# Side-chain swaps in a minibinder against an Actinomyces DUF3806 domain-containing protein

Target, the DUF3806 domain-containing protein: MARKDEAQPSECGASAPQISPLNEAETAWIDMLVSQADQAGLMTSPAALQEFLVAERAAWSSVAPEEREDPNPTVSMIGAALGQMLVNQCGLSWALVTDEYGTDAAVVGDPGQITLFPINAVAKRWTGQSEGDLADYVEGARRAIERRRRAEATA

Starting binder: MSKYEKIKEVLEKYMKAEAEELEKFKDEEELEKYAKQIANLIKDNGVYAISFLKNAKEAYEELKAIL

Structure prediction before any mutation:
Amino acid sequence: MARKDEAQPSECGASAPQISPLNEAETAWIDMLVSQADQAGLMTSPAALQEFLVAERAAWSSVAPEEREDPNPTVSMIGAALGQMLVNQCGLSWALVTDEYGTDAAVVGDPGQITLFPINAVAKRWTGQSEGDLADYVEGARRAIERRRRAEATA
Amino acid sequence: MSKYEKIKEVLEKYMKAEAEELEKFKDEEELEKYAKQIANLIKDNGVYAISFLKNAKEAYEELKAIL
């Protein structure tokens, strides 16, 4: 039984991710979410954001599944706040990343197309698919990015 | 091989440009914390975290086996 080495459907559908700047509507959407987080005091620290995430998820899960409100507005607000902290602390920028699975908001930077998905990271913590404190997320990202930038500066 | 040396070896394999920085970790606890933060970044971002880790999926699986 010989393995086929011809192009597969997944390889034909796979392409390098496309990174594009936010358009006006997307910029306004991120700005609105960050403004909401800021008005709620959540931009003061990653720890404040983490405490809010825990409290909101606990409140949401305390009611029967059929009684629960759509969590996506809250997840998006927390994720935009997290992303903006990464912009501010790590010198990243908002962008859209499009690949074979769709288009997502990301924070990106140099070198090497550093790319993180803060809204998705919060969504995974909301659903239990990921764990970890958002403050540890920011600190880990900061350290890894600084190490990468330092290494590239000496290349 | 100690846990410290195993974690360091995995990170050096996938973060070659950063190897000199890994020498600055003082002890196993500090390196393990950093490895967990990196593993979580990979888990959260998948292939896109690979912009500073080559073969992010493989790196995650190797770190997970130690941690």

All structures and binding effects here were computed, and would need experimental confirmation.

## Round 1: A17L and A49L

In the starting binder, the initial parent sequence, Ala17 in helix 2 grazed target Arg148 and Ala151, while loop residue Ala49 had no steady contact. Together, A17L and A49L conferred greatly diminished predicted binding. No reliable complex emerged. Either leucine may have been too bulky.

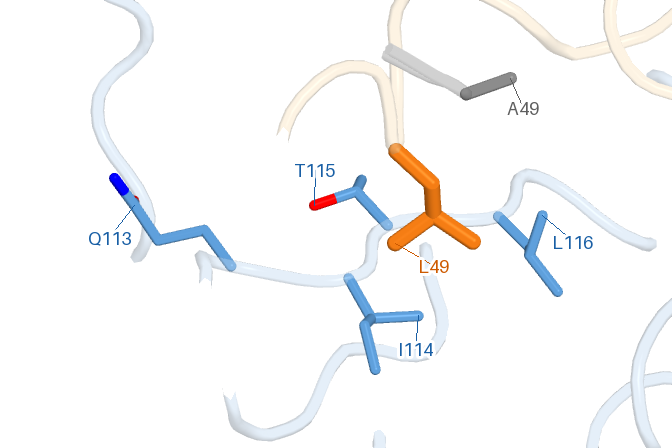
A49L overlaid on the parent pose near target Gln113 to Leu116, with the old side chain gray, the new one orange and target residues blue. The close-ups each come from a single predicted structure, whose polar contacts are dashed; some don't hold up in repeat predictions, and the text doesn't count them.

## Round 2: V47P and Y48R

In the binder's loop, Val47 lacked a steady partner, whereas Tyr48 lay against target Pro17, Val97, Thr115 and Phe117 and hydrogen-bonded to Asp99. The double variant was predicted to associate far less readily than the parent sequence. Its placement was uncertain. Losing the well-connected aromatic ring was a plausible cause, though neither swap was isolated here.

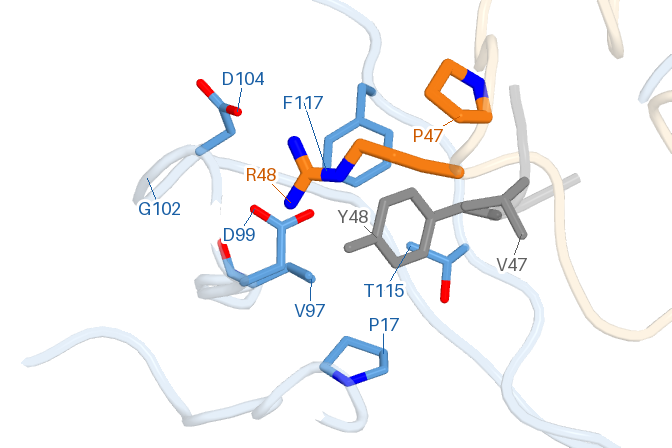
V47P and Y48R overlaid on the parent pose near target Pro17, Asp99, Thr115 and Phe117.

## Round 3: F52Y

Binder loop residue Phe52 rested on target Ile114 and Ala144. After F52Y, the binder showed a loss in predicted affinity. Tyr52 lay against Arg148 instead, and although binder Gln37 gained a hydrogen bond to Glu139, Phe25 left Arg143 and Tyr48 left Val97. The added hydroxyl probably suited the nonpolar patch poorly.

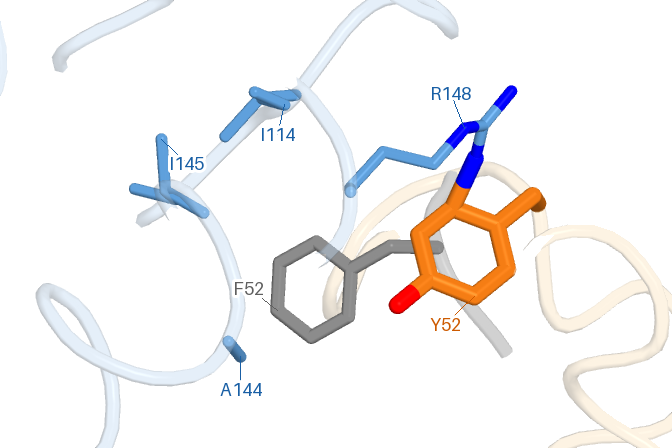
F52Y beside target Ile114, Ala144, Ile145 and Arg148.

## Round 4: V47P

Binder Val47, with no steady target contact, was now changed alone. Swapping in proline left an about equally good binder in the prediction, and the parent sequence was kept. Pro47 met target Ser10 and binder Ser51 hydrogen-bonded to the Gly112 backbone, while Tyr48 lost Val97. This tolerance pointed to Y48R as the liability in round 2.

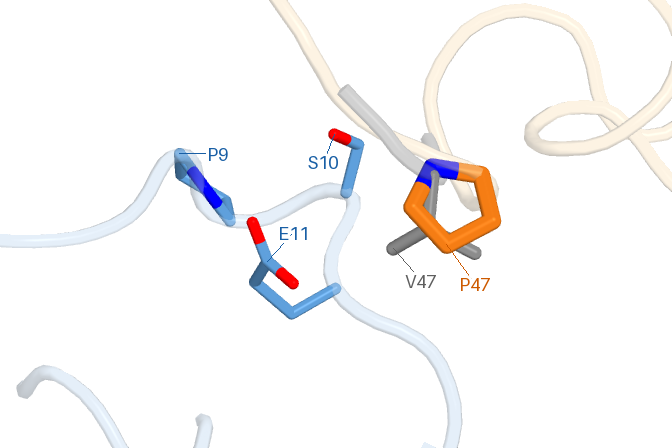
V47P beside target Pro9, Ser10 and Glu11.

## Round 5: L41F and D44Y

In binder helix 3, Leu41 contacted target Tyr137 and Ala141. Asp44 touched Ala121 and Tyr137, formed a salt bridge with Arg125, and hydrogen-bonded to Ser130 and, through backbone, Lys124. The two swaps sharply reduced predicted binding, leaving no dependable pose. Crowding by the rings or loss of the charge pair could have been responsible.

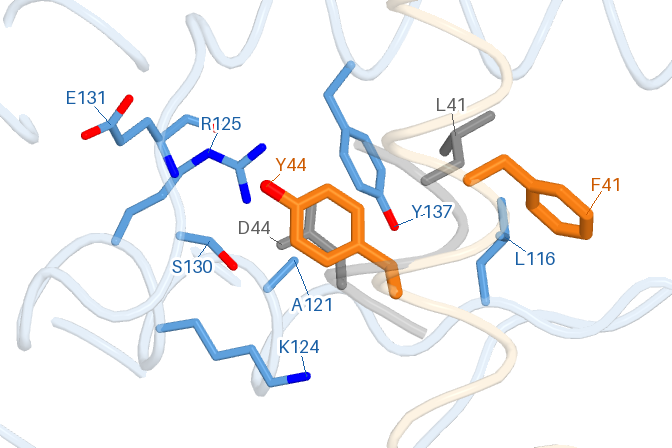
L41F and D44Y overlaid on the parent pose near target Lys124, Arg125, Ser130 and Tyr137.

## Round 6: S51G

Binder loop residue Ser51 only brushed target Gly112 through Thr115 and Arg148. Judged against the parent sequence, S51G conferred improved predicted binding and was carried forward. Gly51 made a backbone hydrogen bond to Arg148, although Tyr48 lost Val97. Glycine, with no side chain and greater backbone freedom, probably let the loop settle closer to the arginine.

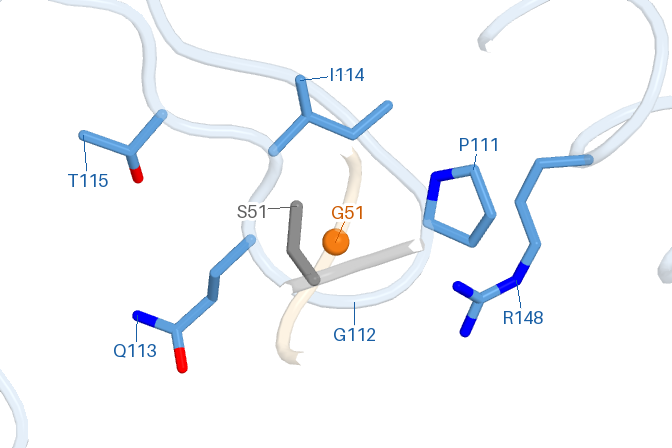
S51G beside target Pro111 to Thr115 and Arg148.

## Round 7: A49E

In the new parent sequence, Ala49 lightly touched target Thr115. The A49E variant was predicted to associate far less readily. No trustworthy complex was obtained. Together with round 1, this suggested little room for a larger side chain there.

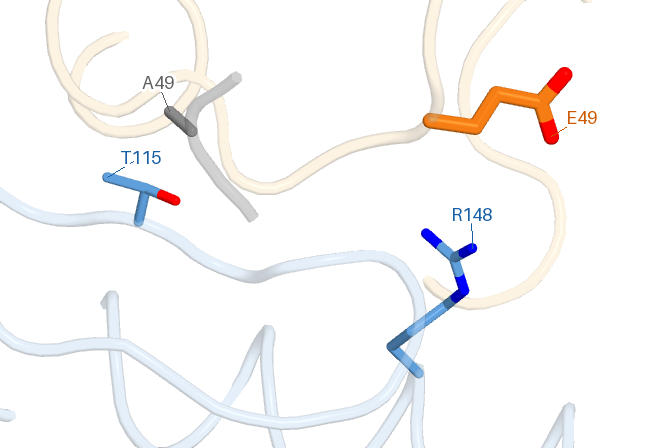
A49E overlaid on the parent pose near target Thr115 and Arg148.

## Round 8: K43S and V47P

Binder Lys43, in helix 3, made a backbone hydrogen bond to target Lys124, and Val47 now rested on Pro9. After K43S and V47P, the binder showed a large gain in predicted affinity, and both swaps joined S51G in the parent sequence.

Ser43 merely grazed target Glu6 and Lys124, and Pro47 grazed Pro9 and Ser10, so the contacts did not explain the gain. Removing a positive charge near Lys124 and Arg125 may have eased repulsion, and proline may have stiffened the loop. V47P alone had been neutral, but before S51G, so the credit could not be divided.

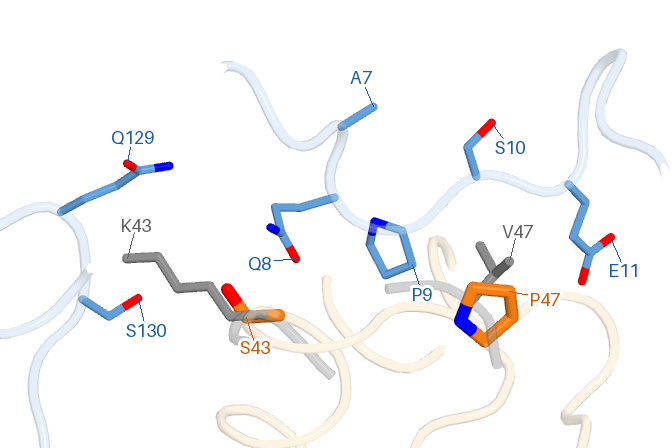
K43S and V47P beside target Ala7 to Glu11, Gln129 and Ser130.

## Round 9: Y48R

Binder Tyr48 now contacted target Pro17 and Gln113 and shared a backbone-to-backbone hydrogen bond with Thr115. Swapping in arginine left a much weaker predicted binder. Arg48 formed salt bridges with Asp99 and Asp104 and lay against Tyr101 and Phe117, but the binder shifted, separating its Lys33 from Glu139, Ile42 from Pro9 and Ile50 from Ala144. The acidic patch apparently drew the loop away from a better arrangement.

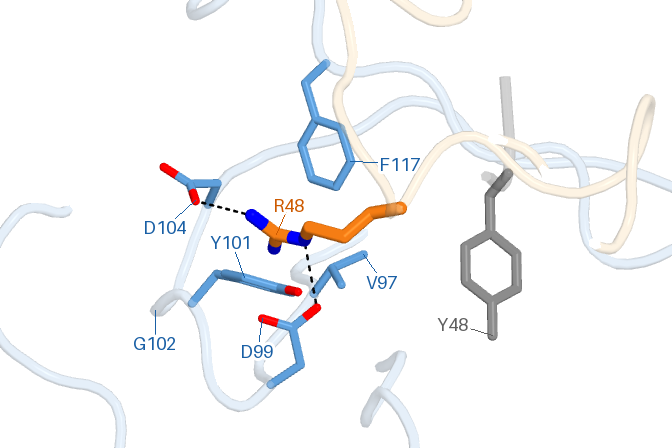
Y48R near target Asp99, Tyr101, Asp104 and Phe117, with the parent binder overlaid on the new pose.

## Round 10: A19G and A49E

Binder Ala19, in helix 2, had no steady target contact, and Ala49 skimmed the target strand from Ile114 to Leu116. The paired swaps reduced predicted binding. Neither new residue engaged the target, and the pose moved: binder Met15, Lys16 and Ala17 met the target helix, while Glu18 lost its packing with Arg148, and Glu21 with Arg147 and Arg150. Either swap might have displaced helix 2.

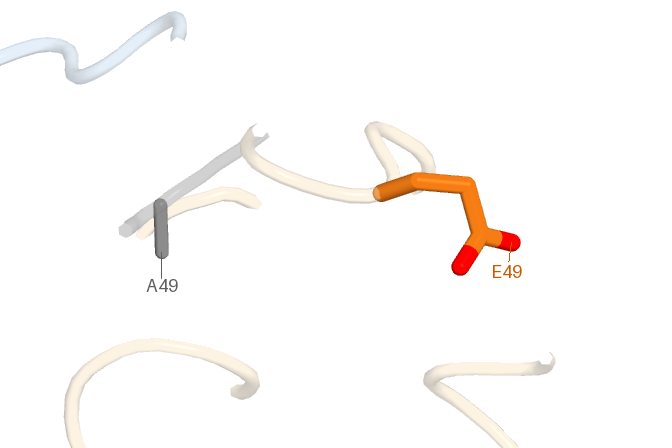
A49E with the parent binder overlaid on the new pose and no target residue close enough to draw.

## Round 11: A49E

Binder Ala49, lying lightly along target Ile114 to Leu116, was next changed alone. A49E conferred greatly diminished predicted binding. Glu49 only brushed Gln113 and Thr115, and in the shifted pose binder Asn45 lost its hydrogen bond to Tyr137, Ile42 left Pro9 and Glu18 moved from Arg148 to Ala151. A long, charged side chain again seemed not to fit against the strand.

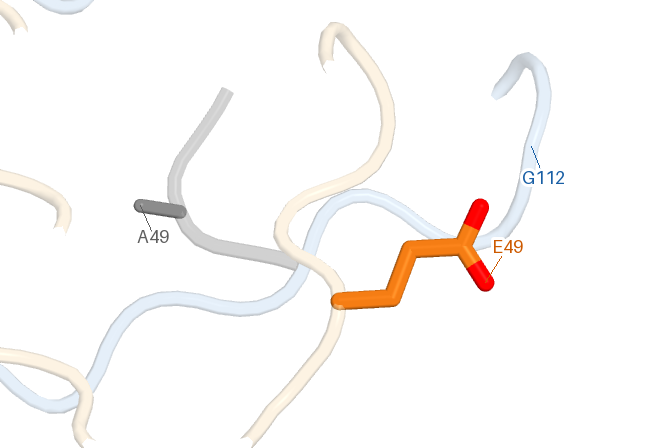
A49E near target Gly112, with the parent binder overlaid on the new pose.

## Round 12: Y48R and A56S

Binder Tyr48 engaged target Pro17, Gln113 and Thr115, and Ala56 in helix 4 sat against Pro9. The double variant was predicted to associate far less readily than the parent sequence, and it could not be placed with confidence. Y48R alone had been damaging enough to account for this, leaving the effect of serine unknown.

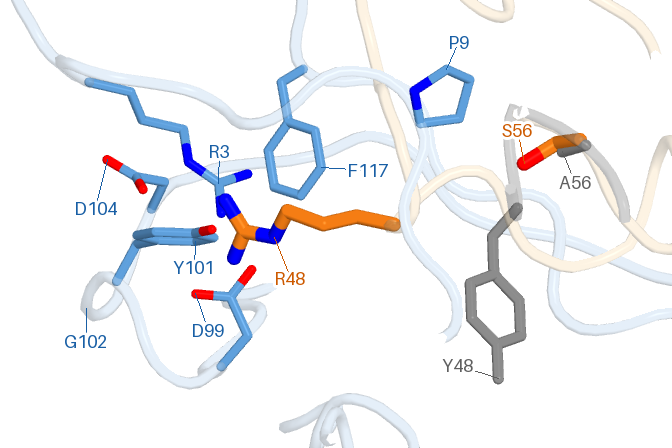
Y48R and A56S overlaid on the parent pose near target Pro9, Asp99, Asp104 and Phe117.

## Round 13: D44F

Binder Asp44 held its salt bridge with target Arg125 and hydrogen bonds with Lys124 and Ser130. After D44F, the binder showed a large loss in predicted affinity, with no well-defined pose. Like tyrosine in round 5, phenylalanine replaced the carboxylate with a bulky ring, suggesting that this polar site required a small acidic residue.

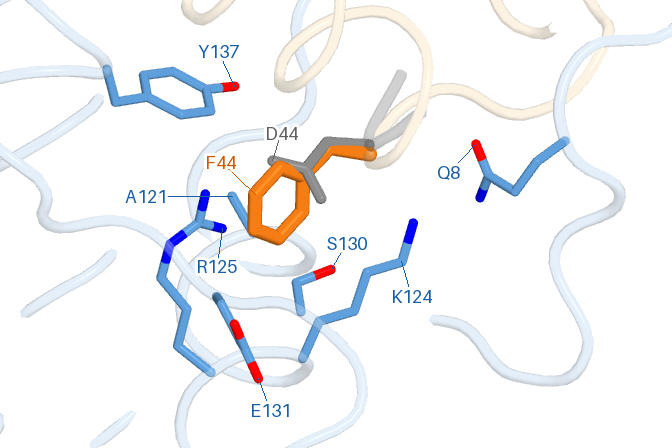
D44F overlaid on the parent pose near target Lys124, Arg125, Ser130 and Tyr137.

## Round 14: E21W and I50R

Binder Glu21, in helix 2, lay along target Arg147 and formed a salt bridge with Arg150. Loop residue Ile50 contacted Ala144 and made a backbone hydrogen bond to Arg148. Swapping in E21W and I50R left a far weaker predicted binder. Trp21 rested on Glu146 and Arg150, Arg50 only grazed Pro17, and the shifted binder lost packing at Glu18, Phe25 and Tyr34. Removing an acid and adding a base probably both suited this arginine-rich helix poorly, though neither was tested alone.

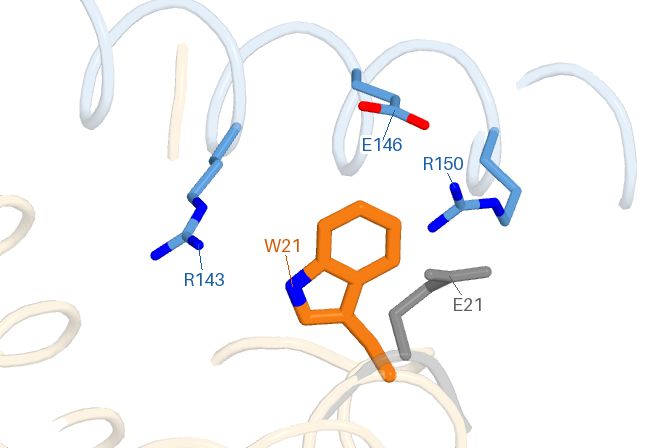
E21W near target Arg143, Glu146 and Arg150, with the parent binder overlaid on the new pose.

## Round 15: A19G

Binder Ala19, without a steady target partner, was changed alone. A19G greatly reduced predicted binding. Gly19 also stayed clear of the target. Binder Lys33 gained a salt bridge with Asp136, but Glu18 and Glu21 lost packing against the target arginines, as in round 10. Glycine may have destabilized helix 2. The contacts did not explain why A19G and A49E cost less together than separately.

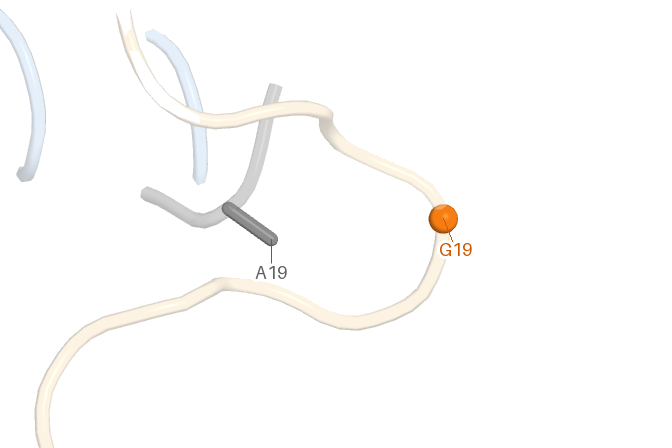
A19G with the parent binder overlaid on the new pose and no target residue close enough to draw.

## Round 16: Y34R and N45L

In binder helix 3, Tyr34 lay against target Arg143 and Ala144, while Asn45 touched Leu116 and hydrogen-bonded to Tyr137 and the Phe117 backbone. Together the swaps conferred greatly diminished predicted binding, and no convincing complex formed. Leucine could not supply those side-chain hydrogen bonds, and Arg34 may have been repelled by Arg143, but their effects were not separated.

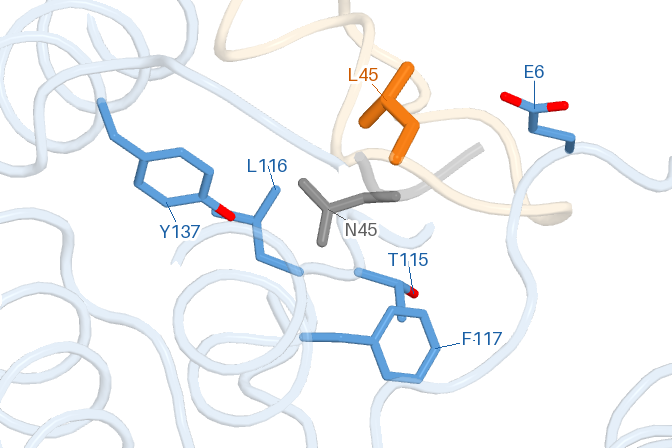
N45L beside target Glu6, Thr115, Leu116, Phe117 and Tyr137.

## Round 17: L11F and Y48R

Binder Leu11, in helix 1, had no steady target contact, while Tyr48 engaged Pro17, Gln113 and Thr115. This variant was predicted to associate far less readily than the parent sequence. Phe11 made no steady contact either. Arg48 again paired with Asp99 and Asp104, adding a hydrogen bond to the Gly102 backbone, but the pose shifted and binder Glu21 lost its salt bridge with Arg150. The resemblance to round 9 implicated Y48R.

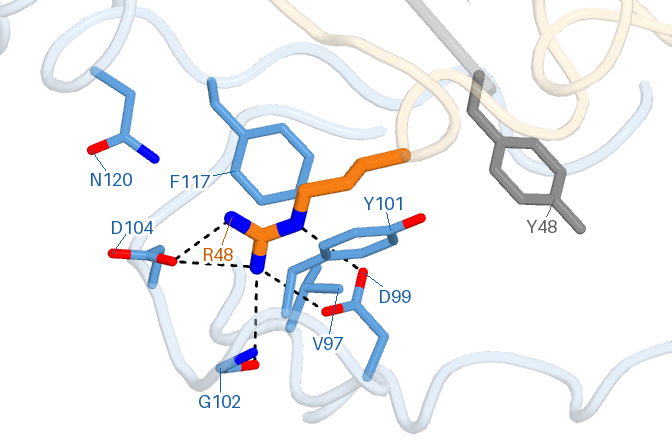
Y48R near target Asp99, Gly102, Asp104 and Phe117, with the parent binder overlaid on the new pose.

## Final design: K43S, V47P and S51G

The best design came from round 8 and was predicted to bind far better than the starting binder, with a confidently modelled interface.

Final binder: MSKYEKIKEVLEKYMKAEAEELEKFKDEEELEKYAKQIANLISDNGPYAIGFLKNAKEAYEELKAIL

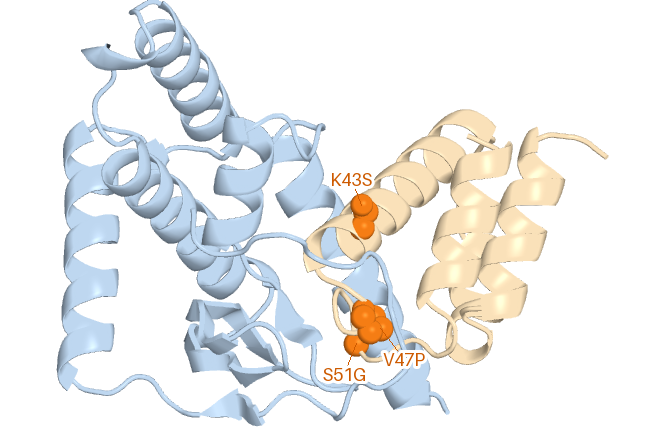
The final complex, with the target pale blue, the binder pale orange and side chains that differ from the start as orange spheres.

## What the predictions favored

Along the target helix bearing Arg143, Arg147, Arg148 and Arg150, the models favored acidic binder residues at 18, 21 and 30, with aromatic packing from Phe25 and Tyr34. Binder helix 3 supplied nonpolar Leu41 against Tyr137 and Ala141, acidic Asp44 at Arg125, and the amide of Asn45 for hydrogen bonds to Tyr137 and the Phe117 backbone. Of these positions, only 44 was probed alone.

In the binder's loop, the predictions favored aromatic Tyr48 by the Thr115 strand, small Ala49, nonpolar Ile50 against Ala144, Gly51 by Arg148, and phenylalanine over tyrosine at 52. Ser43 and Pro47 were favored as a pair, and binder Ile42, Ala56, Lys57 and Tyr60 gathered around target Pro9.

The predictions argued against aromatic rings at 44, larger side chains at 49, glycine within helix 2 at 19, and arginine at 48, whose new salt bridges came at the expense of the wider interface.